# A helical minibinder against translation initiation factor IF-3

The surface covered by this 67-residue minibinder consists of one face of a helix and the neighbouring strands, linked by a short loop. It belongs to translation initiation factor IF-3 from Candidatus Wirthbacteria, and the sequence used may represent a single domain. All structures and binding effects described here are computed, and would need confirmation by experiment.

Target sequence: MIKTKQRTNTDIRVPEVRLIDEKGVQLGVVPIAEALRIAEERGLDVVEVSPQAVPPVCKIQNYDKLRYERKKQEEKARKMTRKQELKEIRLTPNTGENDIQIKVNQARKFLEAGDKVSVSIKFMGREITHPQLGKDILQKVKDGLRNVAVVESAPMFERRKLFMIFKPALDEGKK

Starting binder: DRARELLRRIVREEFGPNPDLDFADYLEASFRLRREARELGLSPEERRRLSFELWERYEELVAAAAQ

Backbone model:
């Protein structure tokens, strides 16, 4: 199933290990309980670096620092993938410039709050034969959101609606 | 890999060589790409990625022609 992850601390279930300390000094073959005690006294962890050896080789190292850094990275990623809502901004091919700017400002507020925005343009009647009108509006919206968003979904046309999706830019312009 | 071949084929057949490439051409290619990607059984994520790449190629070609 999976590339094996190094066993640490109590995940190491053998009675004895060959122990190497954090400075590379070989401490010899010791009971696993003793290896755990030594690491705990030093504020470090026991990491099984050679499980195939007999007895397995373990090294005392600062695994908690690596876990802390990974947890920190995961929290950053979770913040970026935190529950986001998808807000919709609706326009038509005939939407005037002033109304476009009002919609851009609304979209900006949603993006600054961390939400995604779907910008959609509904075509009616003969408007459907002029898709460039919708592209021009999408371009104006895209330009107006340049500082706060990146495009997540390319322009798509479905059921008389031209739309694209924007997401907040990473940490850009935030505090 | 079949996704990349599909994209290359659609870009070649729908966008080039066309000095008057416009947004209607992009929309037609986008419809074709979505249909054919579904027929290949590509995941929704793969289909979204291909759609974005198609749009980027369209934008690049239009920008180059505007030089």
């Amino acid at each position: 199933m999976i590339k094996t992850k190094q066993r640490t601390n109590t995940d190491i279930r053998v009675p004895e290990v060959r122990l190497i300390d954090e400075k590379g000094v070989q401490l010899g073959v010791v009971p696993i309980a003793e290896a755990l005690r030594i690491a705990e006294e030093r504020g470090l962890d026991v990491v099984e670096v050679s499980p195939q050896a007999v007895p397995p080789v373990c090294k005392i190292q600062n695994y908690d620092k690596l876990r802390y850094e990974r947890k920190k990275q995961e929290e950053k990623a979770r913040k970026m993938t935190r529950k986001q809502e998808l807000k919709e901004i609706r326009l038509t091919p005939n939407t005037g410039e002033n109304d476009i700017q009002i919609k851009v400002n609304q979209a900006r507020k949603f993006l600054e709050a961390g939400d995604k925005v779907s910008v959609s343009i509904k075509f009616m009647g003969r408007e459907i034969t002029h898709p460039q009108l919708g592209k021009d509006i999408l371009q104006k919206v895209k330009d107006g959101l340049r500082n706060v968003a990146v495009v997540e979904s390319a322009p798509m046309f479905e059921r008389r609606k031209l739309f694209m999706i924007f997401k907040p830019a990473l940490d850009e312009g935030k505090k | 890999d079949r996704a990349r071949e599909l994209l290359r084929r659609i870009v070649r057949e729908e966008f080039g060589p066309n000095p008057d490439l416009d947004f209607a051409d992009y929309l037609e290619a986008s419809f074709r790409l979505r249909r054919e990607a579904r027929e290949l059984g590509l995941s929704p994520e793969e289909r979204r990625r291909l759609s974005f790449e198609l749009w980027e190629r369209y934008e690049e070609l239009v920008a180059a022609a505007a030089q």

The target's helix presents P131, Q132, K135, Q139 and K142. One strand carries V151 to S153, the loop holds A154 and P155, and further strand residues include M156 to E158, L162 and M164. The starting binder meets this surface through F23, Y26, L27, F31 and R34 on its second helix and F52, W55 and E59 on its third. Each trial edits the best binder so far, called the reference.

## Trial 1: F31M + F52N

F31M + F52N is predicted to be beneficial for binding. In the starting binder, F31 rests against the target's F157 and F52 against V151. M31 makes no lasting contact, whereas N52 hydrogen bonds to the target backbone at E152 and A154. An amide suits the exposed edge of a strand, so these bonds probably explain the gain, although neither edit is tested alone. Both are carried forward in the new reference.

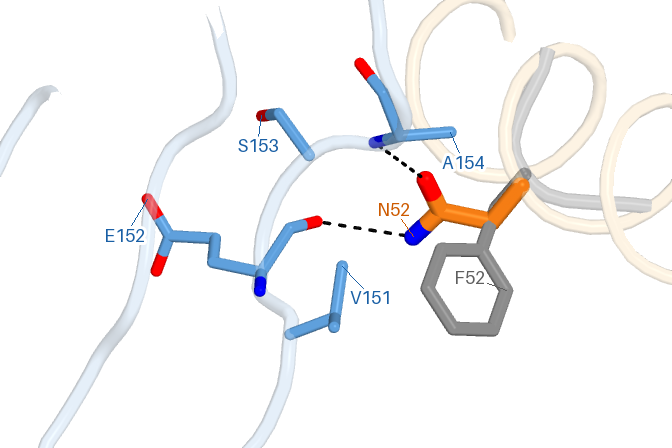
F52N beside target residues V151 to A154, with the old side chain in gray, the new one in orange and the target's residues in blue. Here and below, any dashes link polar atoms that lie close in one sampled model; some don't hold up in repeat predictions, and the text doesn't count them.

## Trial 2: R48A + Y58E

With R48A + Y58E, predicted binding comes out far weaker than for the reference. R48, on the third helix, lies against the target's E152 and hydrogen bonds to its backbone, and alanine is too short to do either. Y58 only grazes the target's K135, while E58 forms a salt bridge with it. The new charge pair does not rescue the variant, which suggests that the arginine matters more. Neither edit is kept.

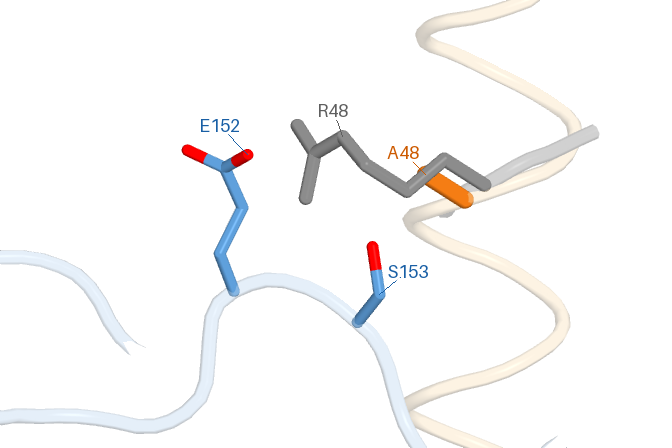
R48A next to the target's E152 and S153.

## Trial 3: F23W + Y26W

For F23W + Y26W, computed affinity falls far below that of the reference. F23 nestles among the target's P131, K135, P155 and L162, while Y26 lies on P155 and hydrogen bonds to its backbone. The variant cannot be placed reliably on the target, so its contacts are unknown. Two larger rings on adjacent helical turns may crowd the site, and both edits are dropped.

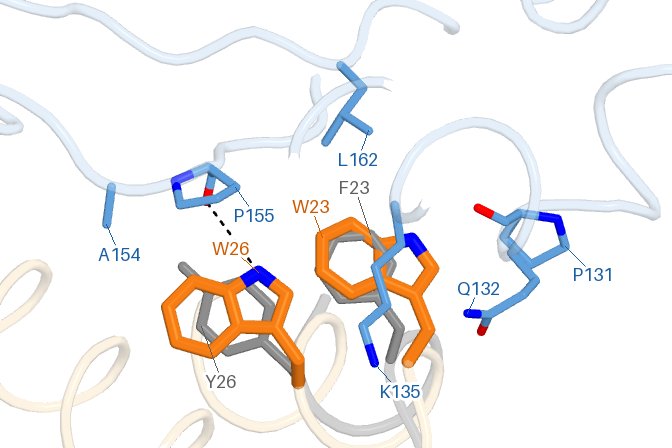
F23W + Y26W among the target's P131, K135, P155 and L162.

## Trial 4: R34K + E59Q

R34K + E59Q is unfavorable for binding in the model. R34 packs against the target's M156, and K34 trades this contact for a salt bridge with E158. E59, which only brushes the target's K135 in this reference, becomes a glutamine that brushes K142. The cost could lie in the lost packing or in removing a negative charge near two lysines. The reference stands.

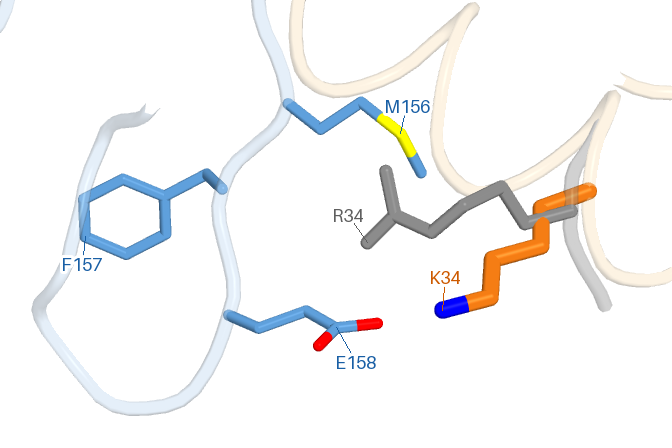
R34K alongside the target's M156, F157 and E158.

## Trial 5: Y26F + E59R

Y26F + E59R sends predicted binding sharply down. F26 still rests on the target's P155, but without a hydroxyl it loses the backbone hydrogen bond. R59 replaces an acid with a positive charge close to the target's K142, where repulsion is likely. Either change could account for the loss, and neither is retained.

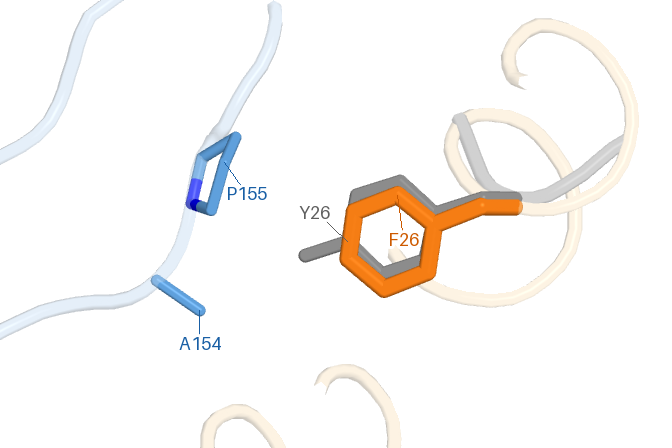
Y26F at the target's A154 and P155.

## Trial 6: F23L + Y58W

For modelled binding, F23L + Y58W is detrimental. L23 keeps contact with the target's K135 and picks up Q132, but gives up P131, P155 and L162. W58, like the tyrosine before it, hardly reaches K135. The likelier cause is therefore the leucine, which seems too small to span the gap between the target's helix and strands. The pair is discarded.

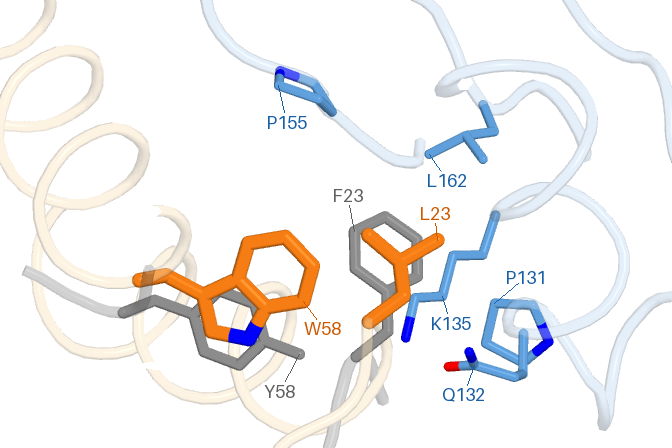
F23L + Y58W near the target's P131, Q132, K135, P155 and L162.

## Trial 7: F23W + L27M

With F23W + L27M, binding is expected to be weaker than for the reference. W23 touches the same target residues as F23, and M27 lies against the target's F157 as L27 does, so the contacts do not explain the decline. Tryptophan can at least be accommodated at position 23 here, hinting that Y26W contributes to the larger loss in trial 3. The reference is unchanged.

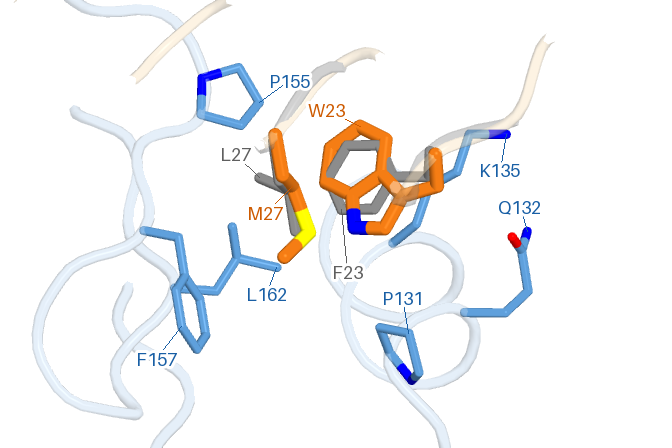
F23W + L27M against the target's P131, K135, P155, F157 and L162.

## Trial 8: R48M + E59W

For R48M + E59W, predicted affinity is greatly decreased. M48 cannot reproduce the arginine's hydrogen bond to the target's E152 backbone, and only skims E152 and S153. W59 gains packing against the target's K135 and Q139 but removes an acid from beside that basic helix. As in trial 2, a new contact elsewhere fails to offset a change that removes R48. Both edits are set aside.

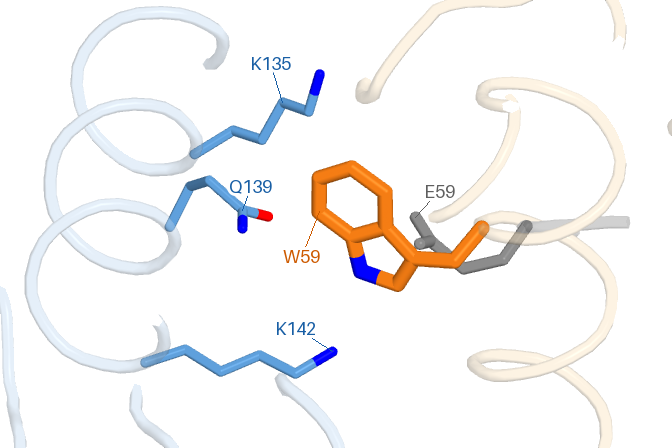
E59W facing the target's K135, Q139 and K142.

## Trial 9: N52D + W55F

N52D + W55F is computed to be highly unfavorable for binding, and yields no dependable model of the complex. In the reference, N52 bonds to the target backbone and W55 lies against K135, A154 and P155. Aspartate lacks asparagine's hydrogen-bond donor and brings a negative charge near the target's E152, while phenylalanine offers a smaller ring with no polar group. Their shares in the loss cannot be separated, and neither is adopted.

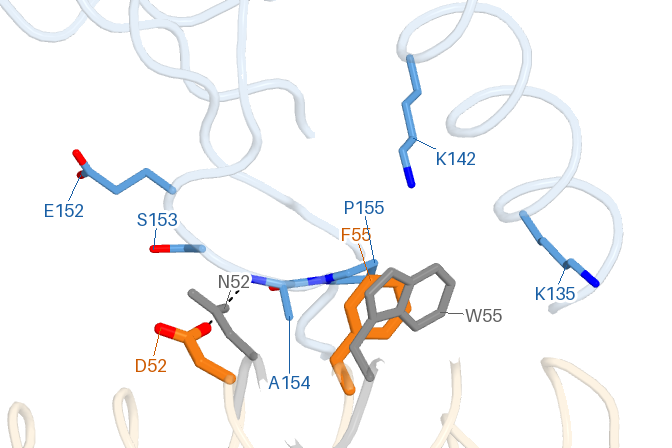
N52D + W55F near the target's K135 and E152 to P155.

## Trial 10: N52M + W55I

N52M + W55I takes modelled binding far below the reference, again with no trustworthy placement. Methionine has no amide to offer the target backbone, and isoleucine has no flat face to lay over the A154 and P155 loop. Nonpolar character alone appears insufficient for this pair of positions, and the reference remains.

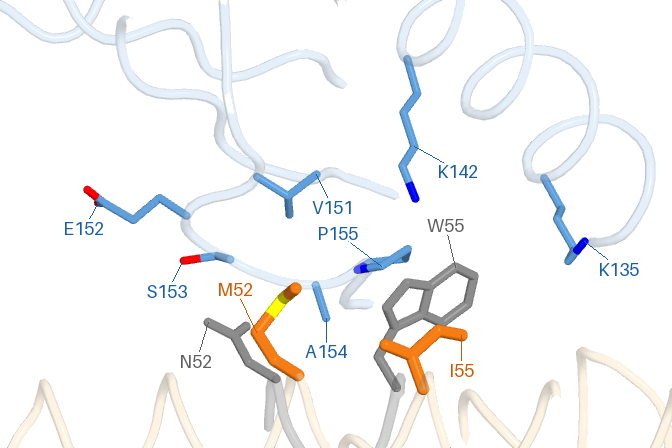
N52M + W55I near the target's K135 and V151 to P155.

## Trial 11: A24M + N52H

A24M + N52H is predicted to be detrimental to binding. M24 settles against the target's P131, which A24 scarcely reaches. H52 packs against the target's V151 and E152 and keeps the backbone hydrogen bond to E152, but loses the one to A154. Together with trial 1, this suggests that bonding to both backbone sites is worth more than extra packing, although M24 may also contribute. Neither edit goes forward.

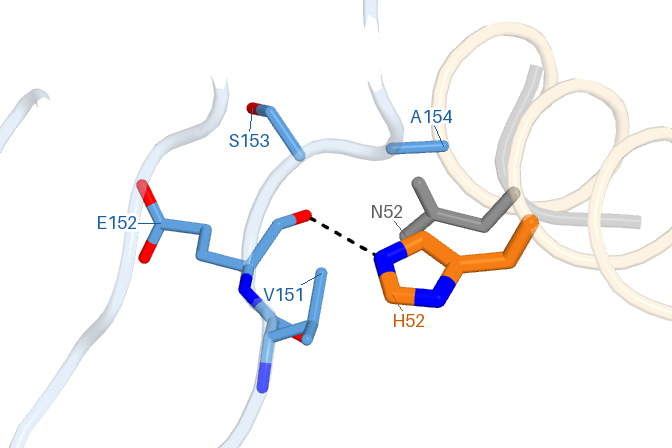
N52H along the target's V151 to A154.

## Trial 12: E14G + V62E

With E14G + V62E, computed binding comes out stronger than for the reference. Position 14, on the first helix, makes no sustained target contact as either residue. V62, on the third helix, makes none either, but the longer, charged E62 forms a salt bridge with the target's K135. This is the most plausible source of the gain, though an indirect effect of the glycine is possible. Both edits enter the new reference.

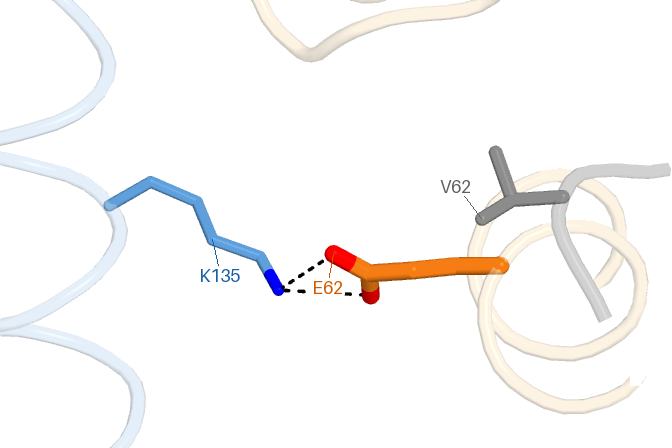
V62E beside the target's K135.

## Trial 13: R48Q + W55S

For R48Q + W55S, predicted affinity drops steeply, and the binder's position becomes uncertain. In the current reference, R48 rests against the target's E152 and W55 covers A154 and P155. Glutamine removes the positive charge near E152, and serine probably leaves the loop uncovered. Both edits are abandoned.

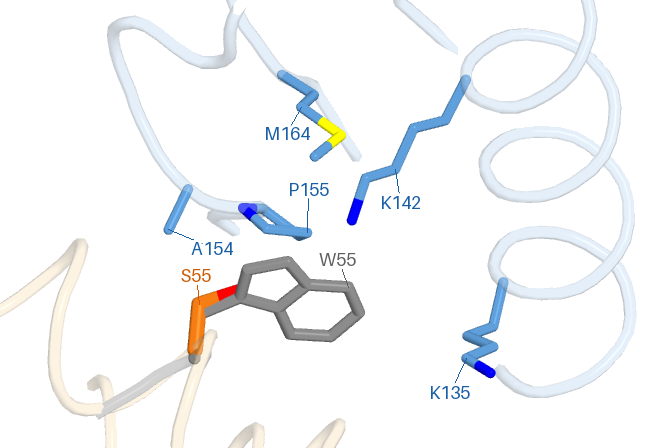
W55S near the target's A154, P155 and M164, with the variant laid onto the earlier design's pose.

## Trial 14: Y26T + W55S

Y26T + W55S is strongly unfavorable for predicted binding, with no convincing arrangement of the complex. Both original rings lie against the target's P155, and aromatic faces generally pack well on proline. Threonine and serine are probably too short to replace that packing or the backbone hydrogen bond of Y26. The reference is retained.

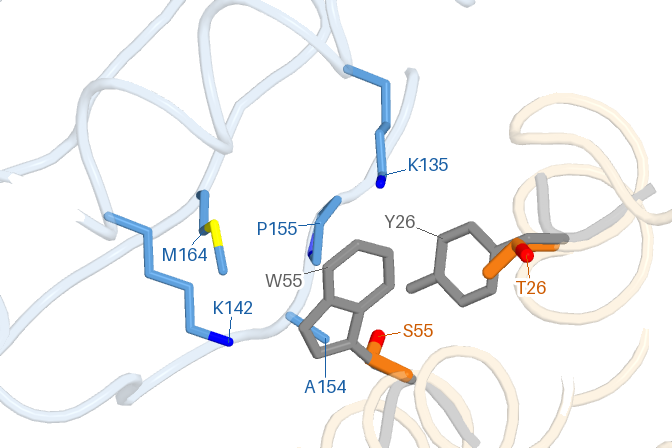
Y26T + W55S around the target's A154 and P155, with the variant superimposed on the earlier design's pose.

## Trial 15: D22E + W55Y

D22E + W55Y leaves modelled binding about level with the reference. Position 22, in a binder loop, has no stable target contact before or after. Y55 preserves the packing on the target's A154 and P155 and adds M164. Elsewhere, F23 loses contact with the target's P155 and R34 loses a salt bridge to E158 that it makes in this reference. Gains and losses may cancel, and the edits are not kept.

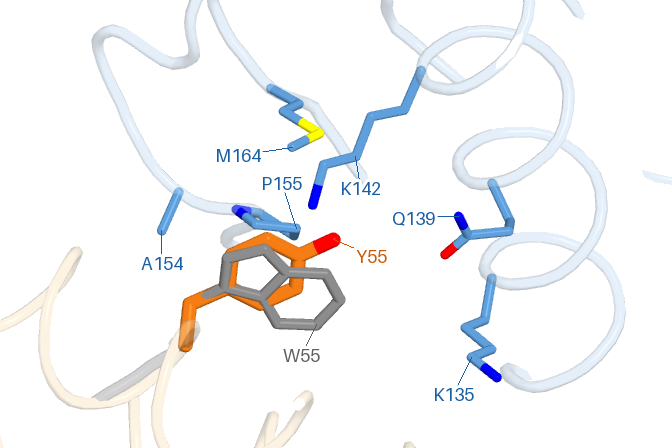
W55Y over the target's A154, P155 and M164.

## Trial 16: F23Y + Y26E

For computed binding, F23Y + Y26E is severely detrimental, and the variant has no reliable binding position. Y23 would add a hydroxyl to the largely nonpolar site around the target's P131 and L162. E26 would replace the ring on P155 with a charge, probably losing the backbone hydrogen bond too. Both are plausible liabilities, and neither is carried forward.

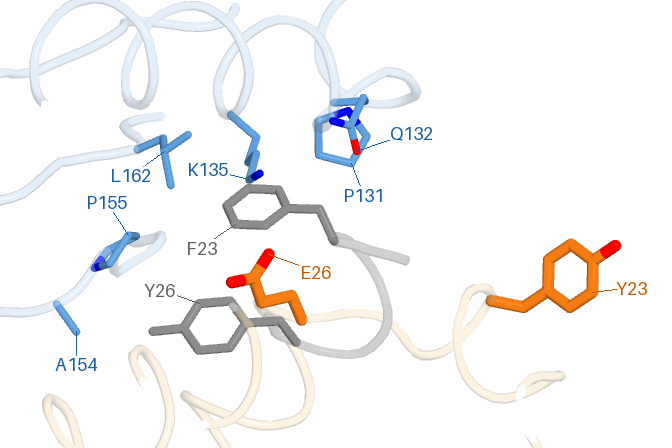
F23Y + Y26E near the target's P131, K135, P155 and L162, with the variant placed in the earlier design's pose.

## Trial 17: W55Y + A65L

With W55Y + A65L, predicted binding is about equal to that of the reference. Neither A65 nor L65 engages the target steadily. Y55 again covers the target's A154 and P155 and reaches M164, and the salt bridge from R34 to E158 again disappears. Matching results with different partner edits suggest that tyrosine is a workable substitute for tryptophan here. The reference stays as it is.

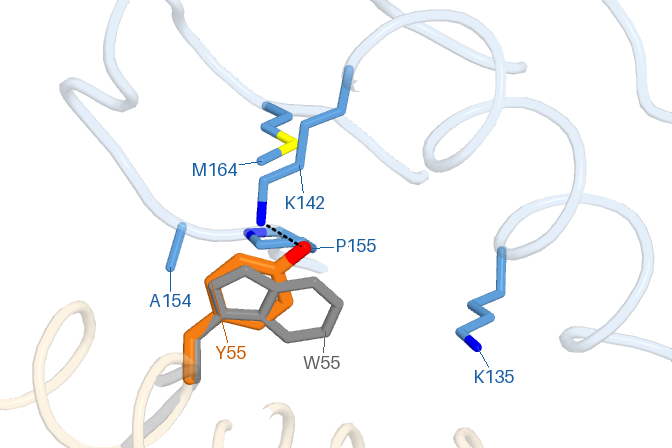
W55Y against the target's A154, P155 and M164.

## The final design and the preferences of the target

The best design is that of trial 12, carrying E14G + F31M + F52N + V62E. It is predicted to bind far better than the starting binder, and its interface is modelled with confidence.

Final binder: DRARELLRRIVREGFGPNPDLDFADYLEASMRLRREARELGLSPEERRRLSNELWERYEELEAAAAQ

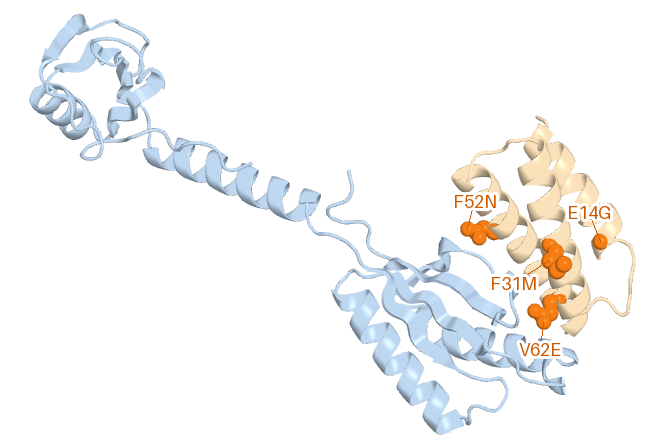
The whole final complex, with the target in pale blue, the binder in pale orange and the side chains that differ from the start as orange spheres.

The predictions favor an aromatic cluster around the target's P155. Phenylalanine at binder position 23 spans P131, K135, P155 and L162, tyrosine at 26 combines packing on P155 with a backbone hydrogen bond, and tryptophan or tyrosine at 55 covers A154 and P155. Beside them, L27 supplies nonpolar contact with the target's F157.

Around this cluster, the predictions favor matched polar groups. Asparagine at binder position 52 bonds to the backbone of E152 and A154. Arginine at 48 lies against E152, and arginine at 34 rests on M156 while pairing with E158. Glutamates at 59 and 62 form salt bridges with the target's K142 and K135, respectively.

The changes to avoid, on these predictions, are replacing F23, Y26, R48 or N52, placing a small or aliphatic residue at 55, and removing or reversing the charge at 59. Because every trial combines edits, each positional preference remains an inference, and added packing or a new salt bridge does not by itself ensure better predicted binding.